The target is a bacterial colicin, or possibly one domain of it.

Target sequence: MIENKKKLPDWLRLCASLALLGEIYPNIRMVALKLVNKTLILRYYLDREPTEYDFDSIEVVEMEISSLTTRDEILHSNVECLYSNLPIGKLDYLDGAIYARREYNN

Starting minibinder: NNLEALFEFKEIYRLYKRDKEGLRKYAEEKGVDAEEIEEIFEEFKENADSGFGEYLEEMEEELKERKSSKAVNYLLRIVREMREIYQELRALLQ

A model of the two together, with the target as the first chain:
């Protein structure tokens, strides 16, 4: 295996998907993850400027992911809430998106 | 069941972080002392600041060392059920 494209590990995909149950609200456009050197980045793309509500929400998801993983898998994490009006196909989905809102072209 | 425990844990944690009055109402509905729940989460938060990962395992160990109460037993049940979810997920990945 001389070429290896980075992808989200299956355990992270499953843990994050479980952590997102009941946490999606209409303003979330995409939830994307990156895992580098046991550091998790959890990112929301929003359809409006972030507020305290969004950071409080993403921190619950961050905590739940932590509750379902080990220190050998994730040692540190960071949350990001970003406003973007780019077409959803142009958003940087990092190592992978685990949620994408259905969007309509106008 | 295990899925219910996941939603209960999320709700309690969200209330603890954002809405202390709502936490008191929620705790009253469950028949547990809200101030004790707040104390447990404050202590857990301090102990978990050093790393991500095994929060449920650490929380279960801390709860088992505390004096028994309705709040301790309530949280311990939830944490144990959440750990079962974790174990089932890891088994699926084998």
């Amino acid at each position: 295996m001389i070429e290896n494209k980075k992808k989200l590990p299956d355990w992270l995909r499953l843990c994050a998907s479980l952590a997102l149950l009941g946490e999606i609200y209409p303003n979330i456009r995409m939830v994307a993850l990156k895992l580098v050197n046991k550091t998790l980045i959890l990112r929301y793309y929003l359809d409006r400027e972030p507020t305290e509500y969004d950071f409080d929400s993403i921190e619950v998801v961050e905590m739940e992911i932590s509750s379902l993983t080990t220190r050998d898998e994730i040692l540190h994490s960071n949350v990001e809430c970003l406003y973007s009006n780019l077409p959803i196909g142009k958003l940087d989905y990092l190592d992978g998106a685990i949620y994408a809102r259905r969007e309509y072209n106008n | 069941n295990n899925l219910e425990a996941l939603f209960e844990f999320k709700e309690i944690y969200r209330l603890y972080k954002r809405d202390k009055e709502g936490l008191r109402k929620y705790a009253e509905e469950k028949g547990v002392d809200a101030e004790e729940i707040e104390e447990i989460f404050e202590e857990f938060k301090e102990n978990a600041d050093s790393g991500f990962g095994e929060y449920l395992e650490e929380m279960e160990e801390e709860l088992k060392e505390r004096k028994s109460s309705k709040a301790v037993n309530y949280l311990l049940r939830i944490v144990r059920e959440m750990r079962e979810i974790y174990q089932e997920l890891r088994a699926l990945l084998q």

All structures and shifts in binding described here come from computation, with none measured experimentally.

The first mutant, K10F+Y13I, decreases predicted affinity. In the binder's first helix, K10 forms a salt bridge with target E23 and hydrogen-bonds to the backbone of target A19 and L21, while Y13 rests against target V60 and M63. Phenylalanine cannot make those polar bonds, and isoleucine offers less surface than tyrosine. The mutant has no reliable modelled pose, however, and the two effects cannot be separated.

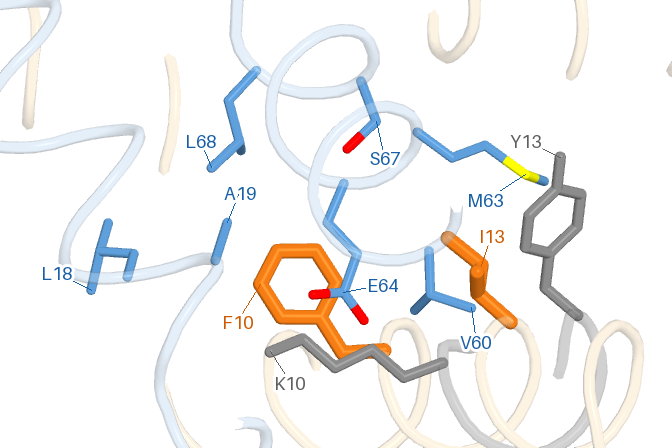
K10F+Y13I near target A19, V60, M63 and E64, with old side chains gray, new ones orange and target residues blue. Each close-up shows one of several predicted models, with close polar atoms joined by dashes; the description keeps to bonds found in a majority of the models.

I85Y, in the binder's fifth helix, also lowers predicted affinity. The isoleucine only grazes target L18. A bulky tyrosine may not fit there, though the mutant's placement is too uncertain to show a clash.

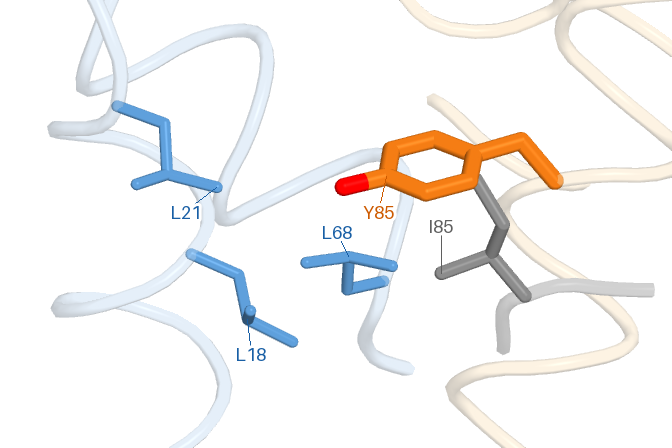
I85Y beside target L18, L21 and L68.

With L89R, predicted affinity decreases. Binder L89, one turn further along, makes a hydrophobic contact with target L14. No trustworthy pose emerges for arginine, whose charge would probably be poorly accommodated against a leucine.

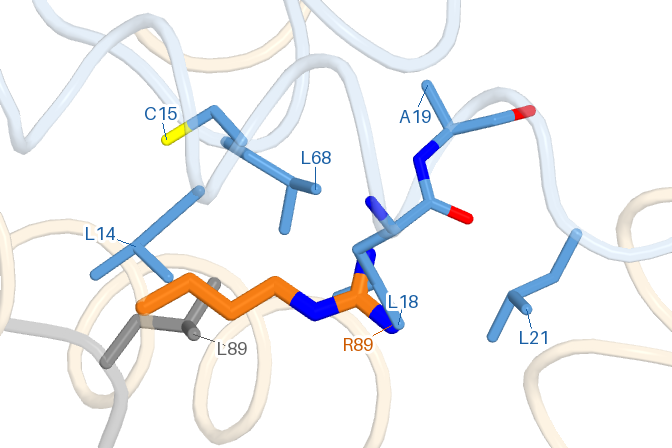
L89R overlaid on the parent pose near target L14 and L18.

Predicted affinity falls with M82V. This fifth-helix methionine lightly brushes target E64 and L68, which explains little, and the mutant cannot be placed with confidence. Valine's shorter reach or weaker preference for helices could be responsible.

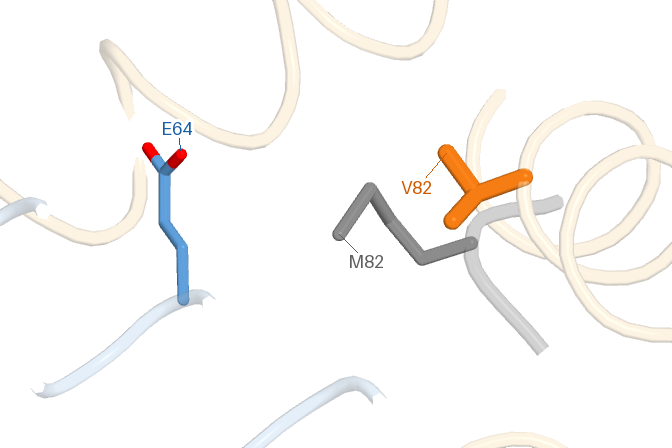
M82V next to target E64.

R90M brings a decrease in predicted affinity. In the same helix, binder R90 lies against target W11 and forms a salt bridge with target E73. Methionine keeps a long, flexible chain but drops the charge, so the lost bridge is a plausible cause, although the new pose is unresolved.

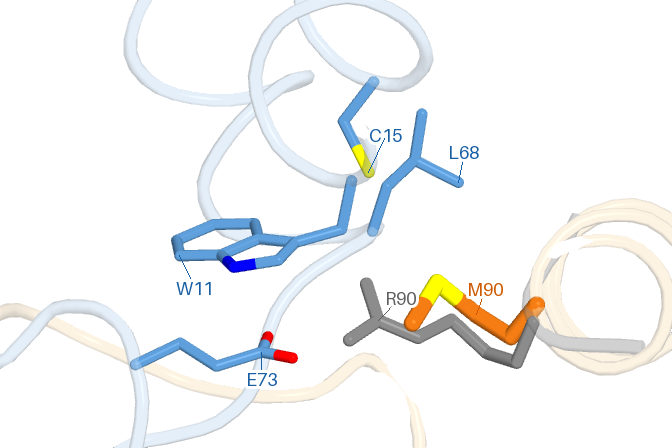
R90M overlaid on the parent pose near target W11 and E73.

F9Y+R90F likewise reduces predicted affinity. Binder F9, in the first helix, touches target M63, and tyrosine adds a hydroxyl to that nonpolar contact. Phenylalanine at 90, like methionine, cannot pair with target E73. With two changes and no dependable pose, neither can be singled out.

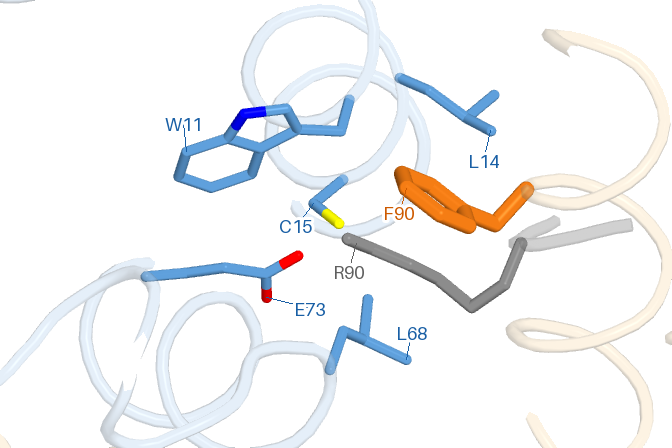
R90F near target W11, L68 and E73.

L6H leaves predicted affinity about the same. The first-helix leucine contacts target L18 and E64. Histidine keeps both contacts and adds hydrogen bonds to E64 and the L18 backbone, while binder R90 loses touch with target W11. The new bonds may only repay the cost of taking a polar ring out of water, and the parent sequence keeps its leucine.

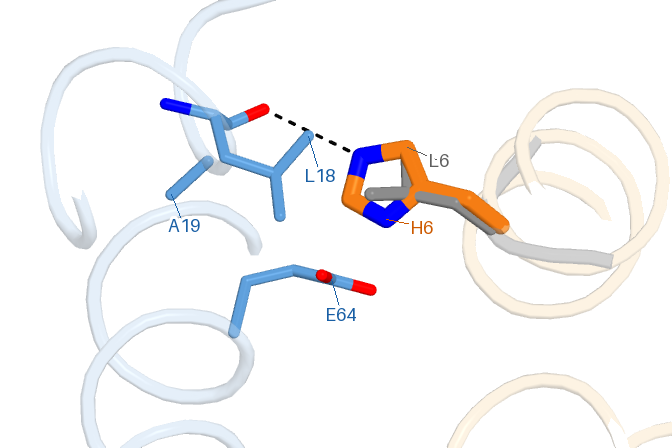
L6H beside target L18, A19 and E64.

G53Q decreases predicted affinity. Binder G53 lies in the loop before the fourth helix, where its backbone hydrogen-bonds to target S66. Glycine permits close approaches and backbone angles that other residues resist, and glutamine may disturb either, though its pose is uncertain.

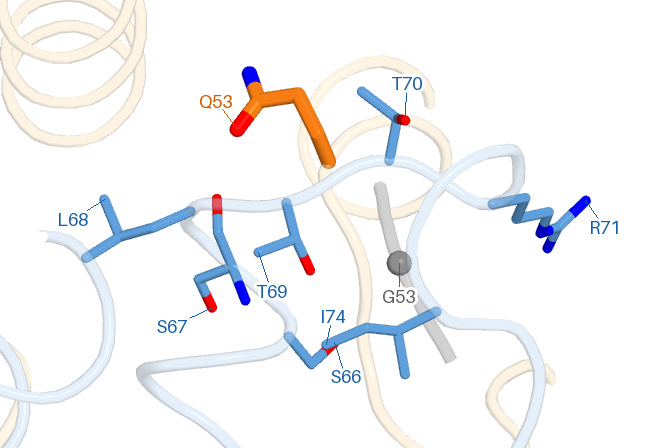
G53Q overlaid on the parent pose near target S66, T70 and I74.

At the same position, G53Y lowers predicted affinity too. Again there is no credible pose in which to look for the bond to target S66. Similar results from an amide and an aromatic ring suggest that the loop needs glycine's smallness or flexibility.

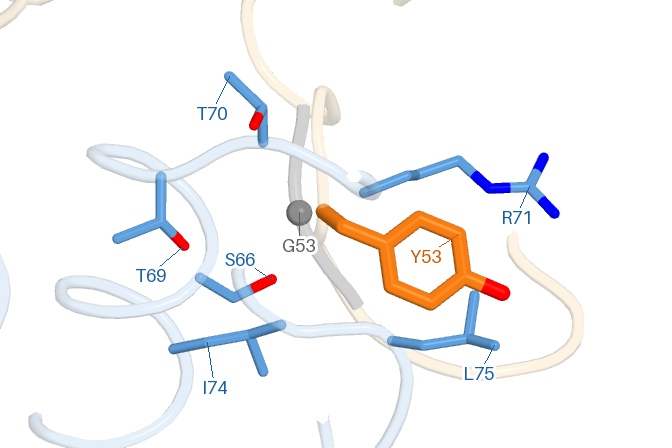
G53Y near target S66, I74 and L75.

Predicted affinity drops with L93N. Near the end of the fifth helix, binder L93 covers target D10, W11 and L14. Asparagine is polar and less suited to helices, so it probably covers this largely hydrophobic patch poorly, but the model cannot settle on a placement.

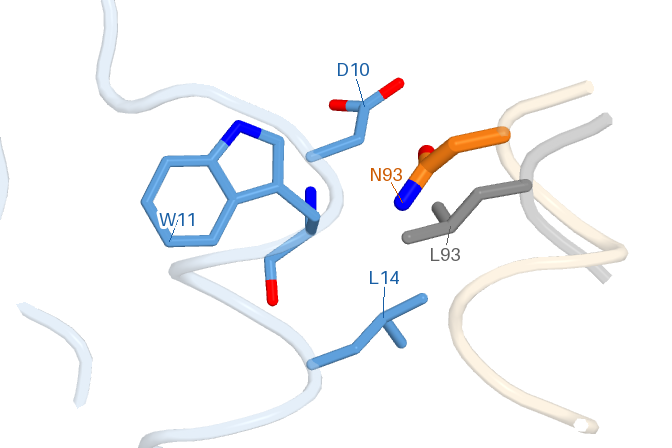
L93N beside target D10, W11 and L14.

E54L greatly increases predicted affinity. In the binder's loop, the glutamate touched target T70, whereas leucine lies against target M63 and makes a backbone-to-backbone hydrogen bond with target S67. Binder Y55 gains a hydrogen bond to the backbone of target I74, binder K10 a salt bridge with target E64, and binder R14 a contact with target V60. Trading a negative charge for a hydrophobic side chain beside this acidic target helix seems to reseat the loop. This mutant becomes the parent sequence.

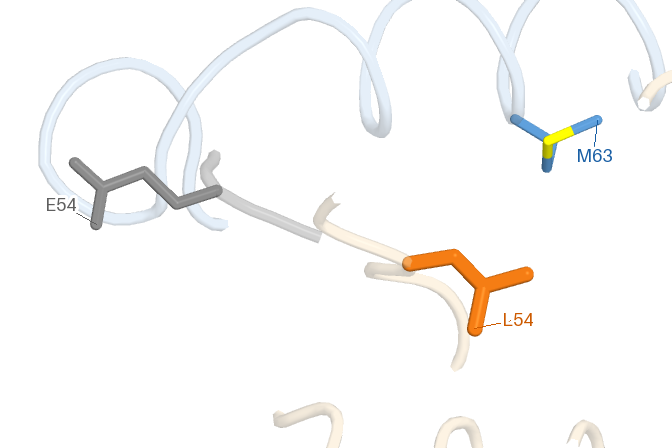
E54L at target M63, with the old binder overlaid on the new pose.

Against this new parent, L56Q+E58I decreases predicted affinity. At the start of the fourth helix, binder L56 contacted target S67 and hydrogen-bonded to it backbone to backbone, while binder E58 formed a salt bridge with target R71. Neither replacement keeps a stable contact, and binder Y55 slips off target T70 and R71. New contacts elsewhere apparently fail to compensate, and either change could be the cause.

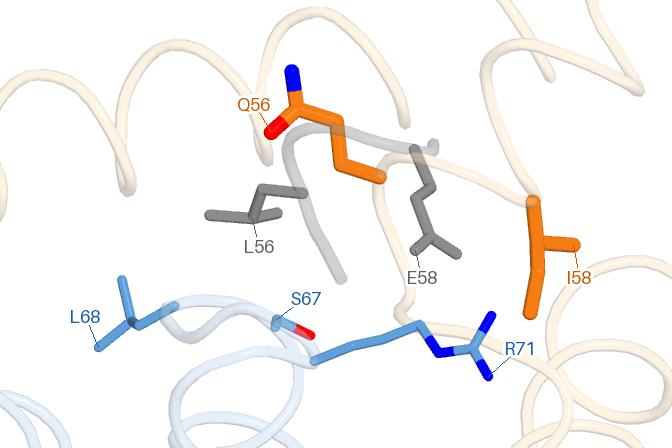
L56Q+E58I near target S67, L68 and R71.

K10L causes a large decrease in predicted affinity. In the parent, the lysine's chain runs along target E23, V60 and E64, and its amine bonds to E64 and the backbone of target A19 and L21. The mutant has no convincing pose. Leucine, like the earlier phenylalanine, offers only a nonpolar surface, suggesting that the charged tip is what this site needs.

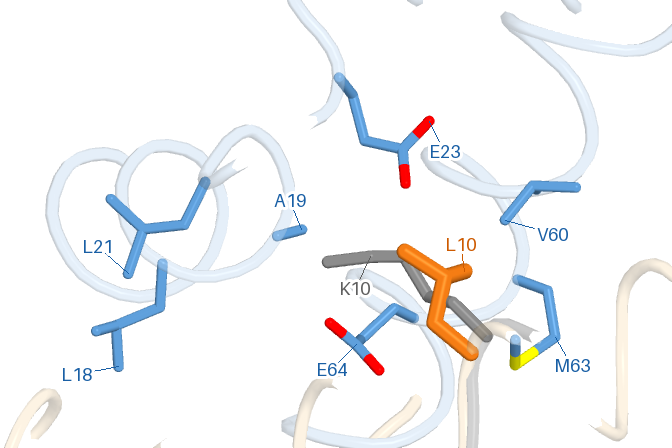
K10L overlaid on the parent pose near target A19, L21, E23 and E64.

With L56P, predicted affinity is essentially unchanged. Proline still touches target S67 but, lacking an amide hydrogen, loses the backbone bond. Binder F9 and M82 gain contacts with target S67, and binder I85 with target L68, while M82 leaves target E64. These shifts may balance out, and proline is often tolerated at the start of a helix. The change is not carried forward.

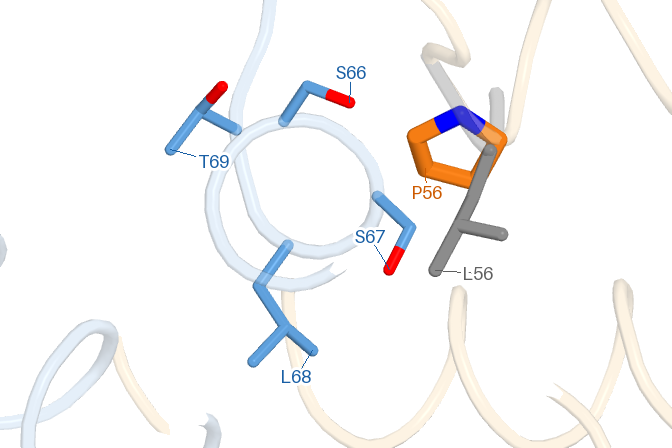
L56P beside target S66, S67 and L68.

Predicted affinity decreases sharply with L54A+Y55F. Binder L54 had contacted target M63, and Y55 lay along target T69, T70 and R71 while bonding to the I74 backbone. The replacements merely skim the target around S66, and the loop region's backbone bonds to target S67 disappear. Losing leucine's bulk, tyrosine's hydroxyl or both probably loosens the loop.

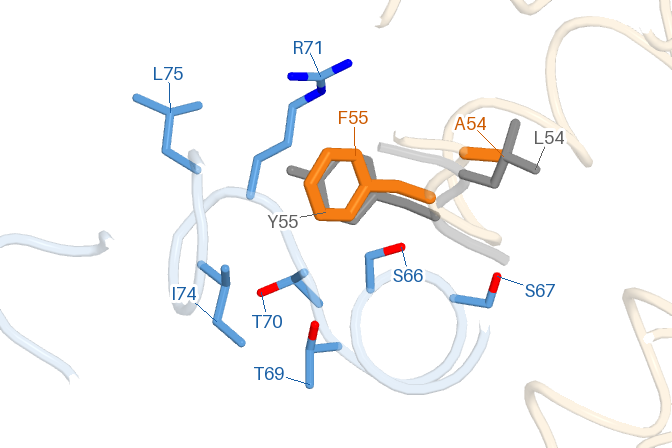
L54A+Y55F near target S66, S67, R71 and I74.

Y13R strongly reduces predicted affinity. Arginine keeps tyrosine's contact with target M63 and adds a hydrogen bond to target S67, but gives up target V60. The whole binder shifts, with its L6, F9 and K10 losing contacts to target E64, M63 and V60, respectively. The aromatic ring seems to hold the first helix in register, a role for which a new hydrogen bond is no substitute.

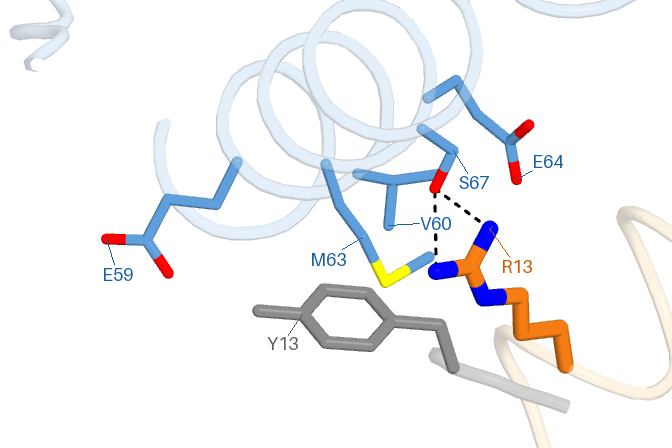
Y13R near target V60, M63 and S67.

For F52Y+Y55Q, predicted affinity goes down. Binder residue 52 moves from target E62 and S66 to target R71 and L75. Glutamine at 55 retains target T70 and R71 but loses T69, and bonds to the backbone of target S66 instead of I74. Binder R90 also loses a hydrogen bond to the target L68 backbone. The rearranged loop appears to fit less well, though neither change is tested alone.

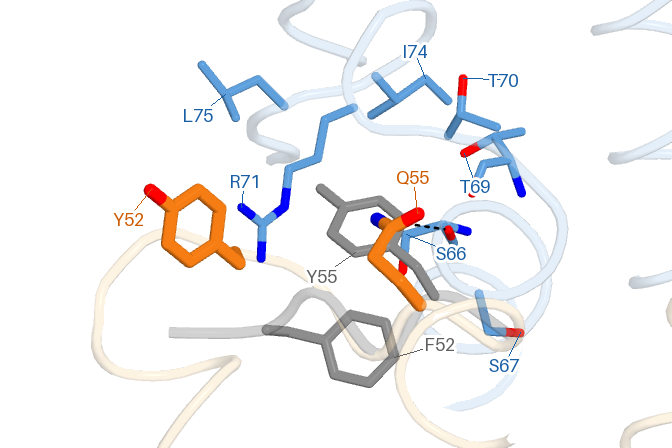
F52Y+Y55Q near target S66, R71, I74 and L75.

D49E+E62M increases predicted affinity. Binder D49, in the loop, only brushed target R71, L75 and H76, and its replacement makes no lasting contact. Neither does binder residue 62, in the fourth helix, before or after. Binder Y86 gains target L18, while binder R90 loses its bond to the target L68 backbone. These contacts do not really explain the gain, which may be indirect. Both changes enter the parent sequence.

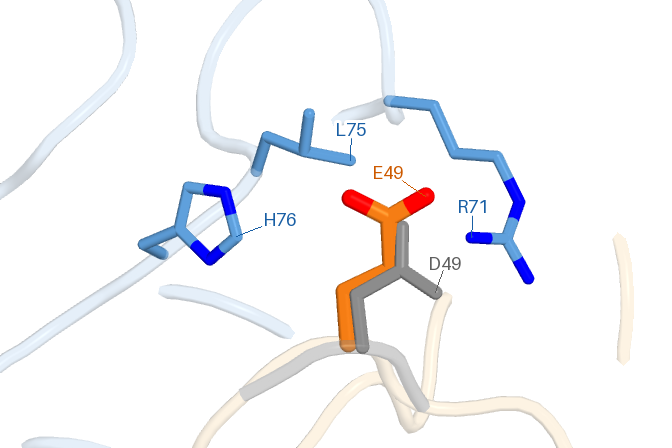
D49E near target R71, L75 and H76.

F44Y lowers predicted affinity. Neither residue at this third-helix position holds a contact with the target, yet binder L54 leaves target M63 and gains a backbone hydrogen bond to target S66. The added hydroxyl may disturb the binder's own packing and so displace the loop.

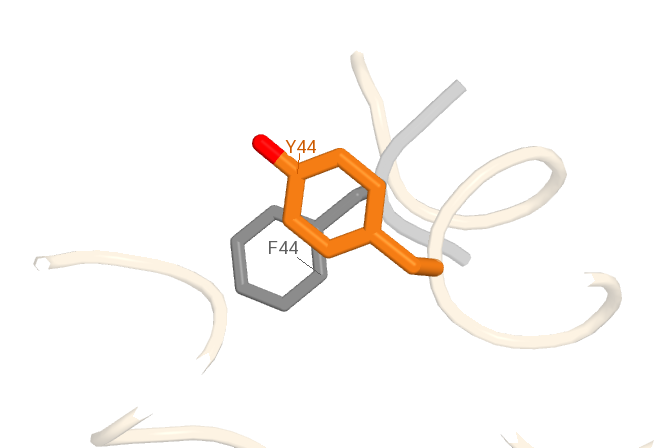
F44Y, with no target residue close enough to be drawn.

The best design is D49E+E54L+E62M, with a confidently modelled interface and much higher predicted affinity than the start.

Final sequence: NNLEALFEFKEIYRLYKRDKEGLRKYAEEKGVDAEEIEEIFEEFKENAESGFGLYLEEMEEMLKERKSSKAVNYLLRIVREMREIYQELRALLQ

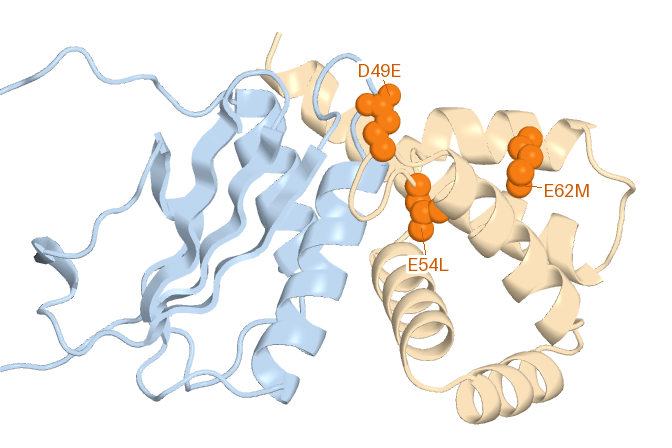
The final complex, with the target pale blue, the binder pale orange and side chains that differ from the start as orange spheres.

For this target, the predictions favor a first helix that combines positive charge with aromatic bulk. Binder K10 offers an amine to target E23, E64 and nearby backbone, and binder Y13 covers target V60 and M63. Binder R14, K17 and R18 pair with target E23, D56 and E59, though they were never varied. In the fifth helix, the predictions favor leucines at 89 and 93 for the patch around target L14, with arginine at 90 for target E73.

The binder's loop does best with glycine at 53 and leucine at 54, facing target M63. Its Y55 and E58 engage target I74 and R71, although each was replaced only alongside another change. Positions 6 and 56 tolerate histidine and proline, respectively, without predicted gain.

The predictions argue against nonpolar replacements for binder K10 or R90, arginine at 13 or 89, asparagine at 93 and large side chains at 53. Even residues with little or no target contact need care, since tyrosine at 44 or 85 and valine at 82 all decrease predicted affinity.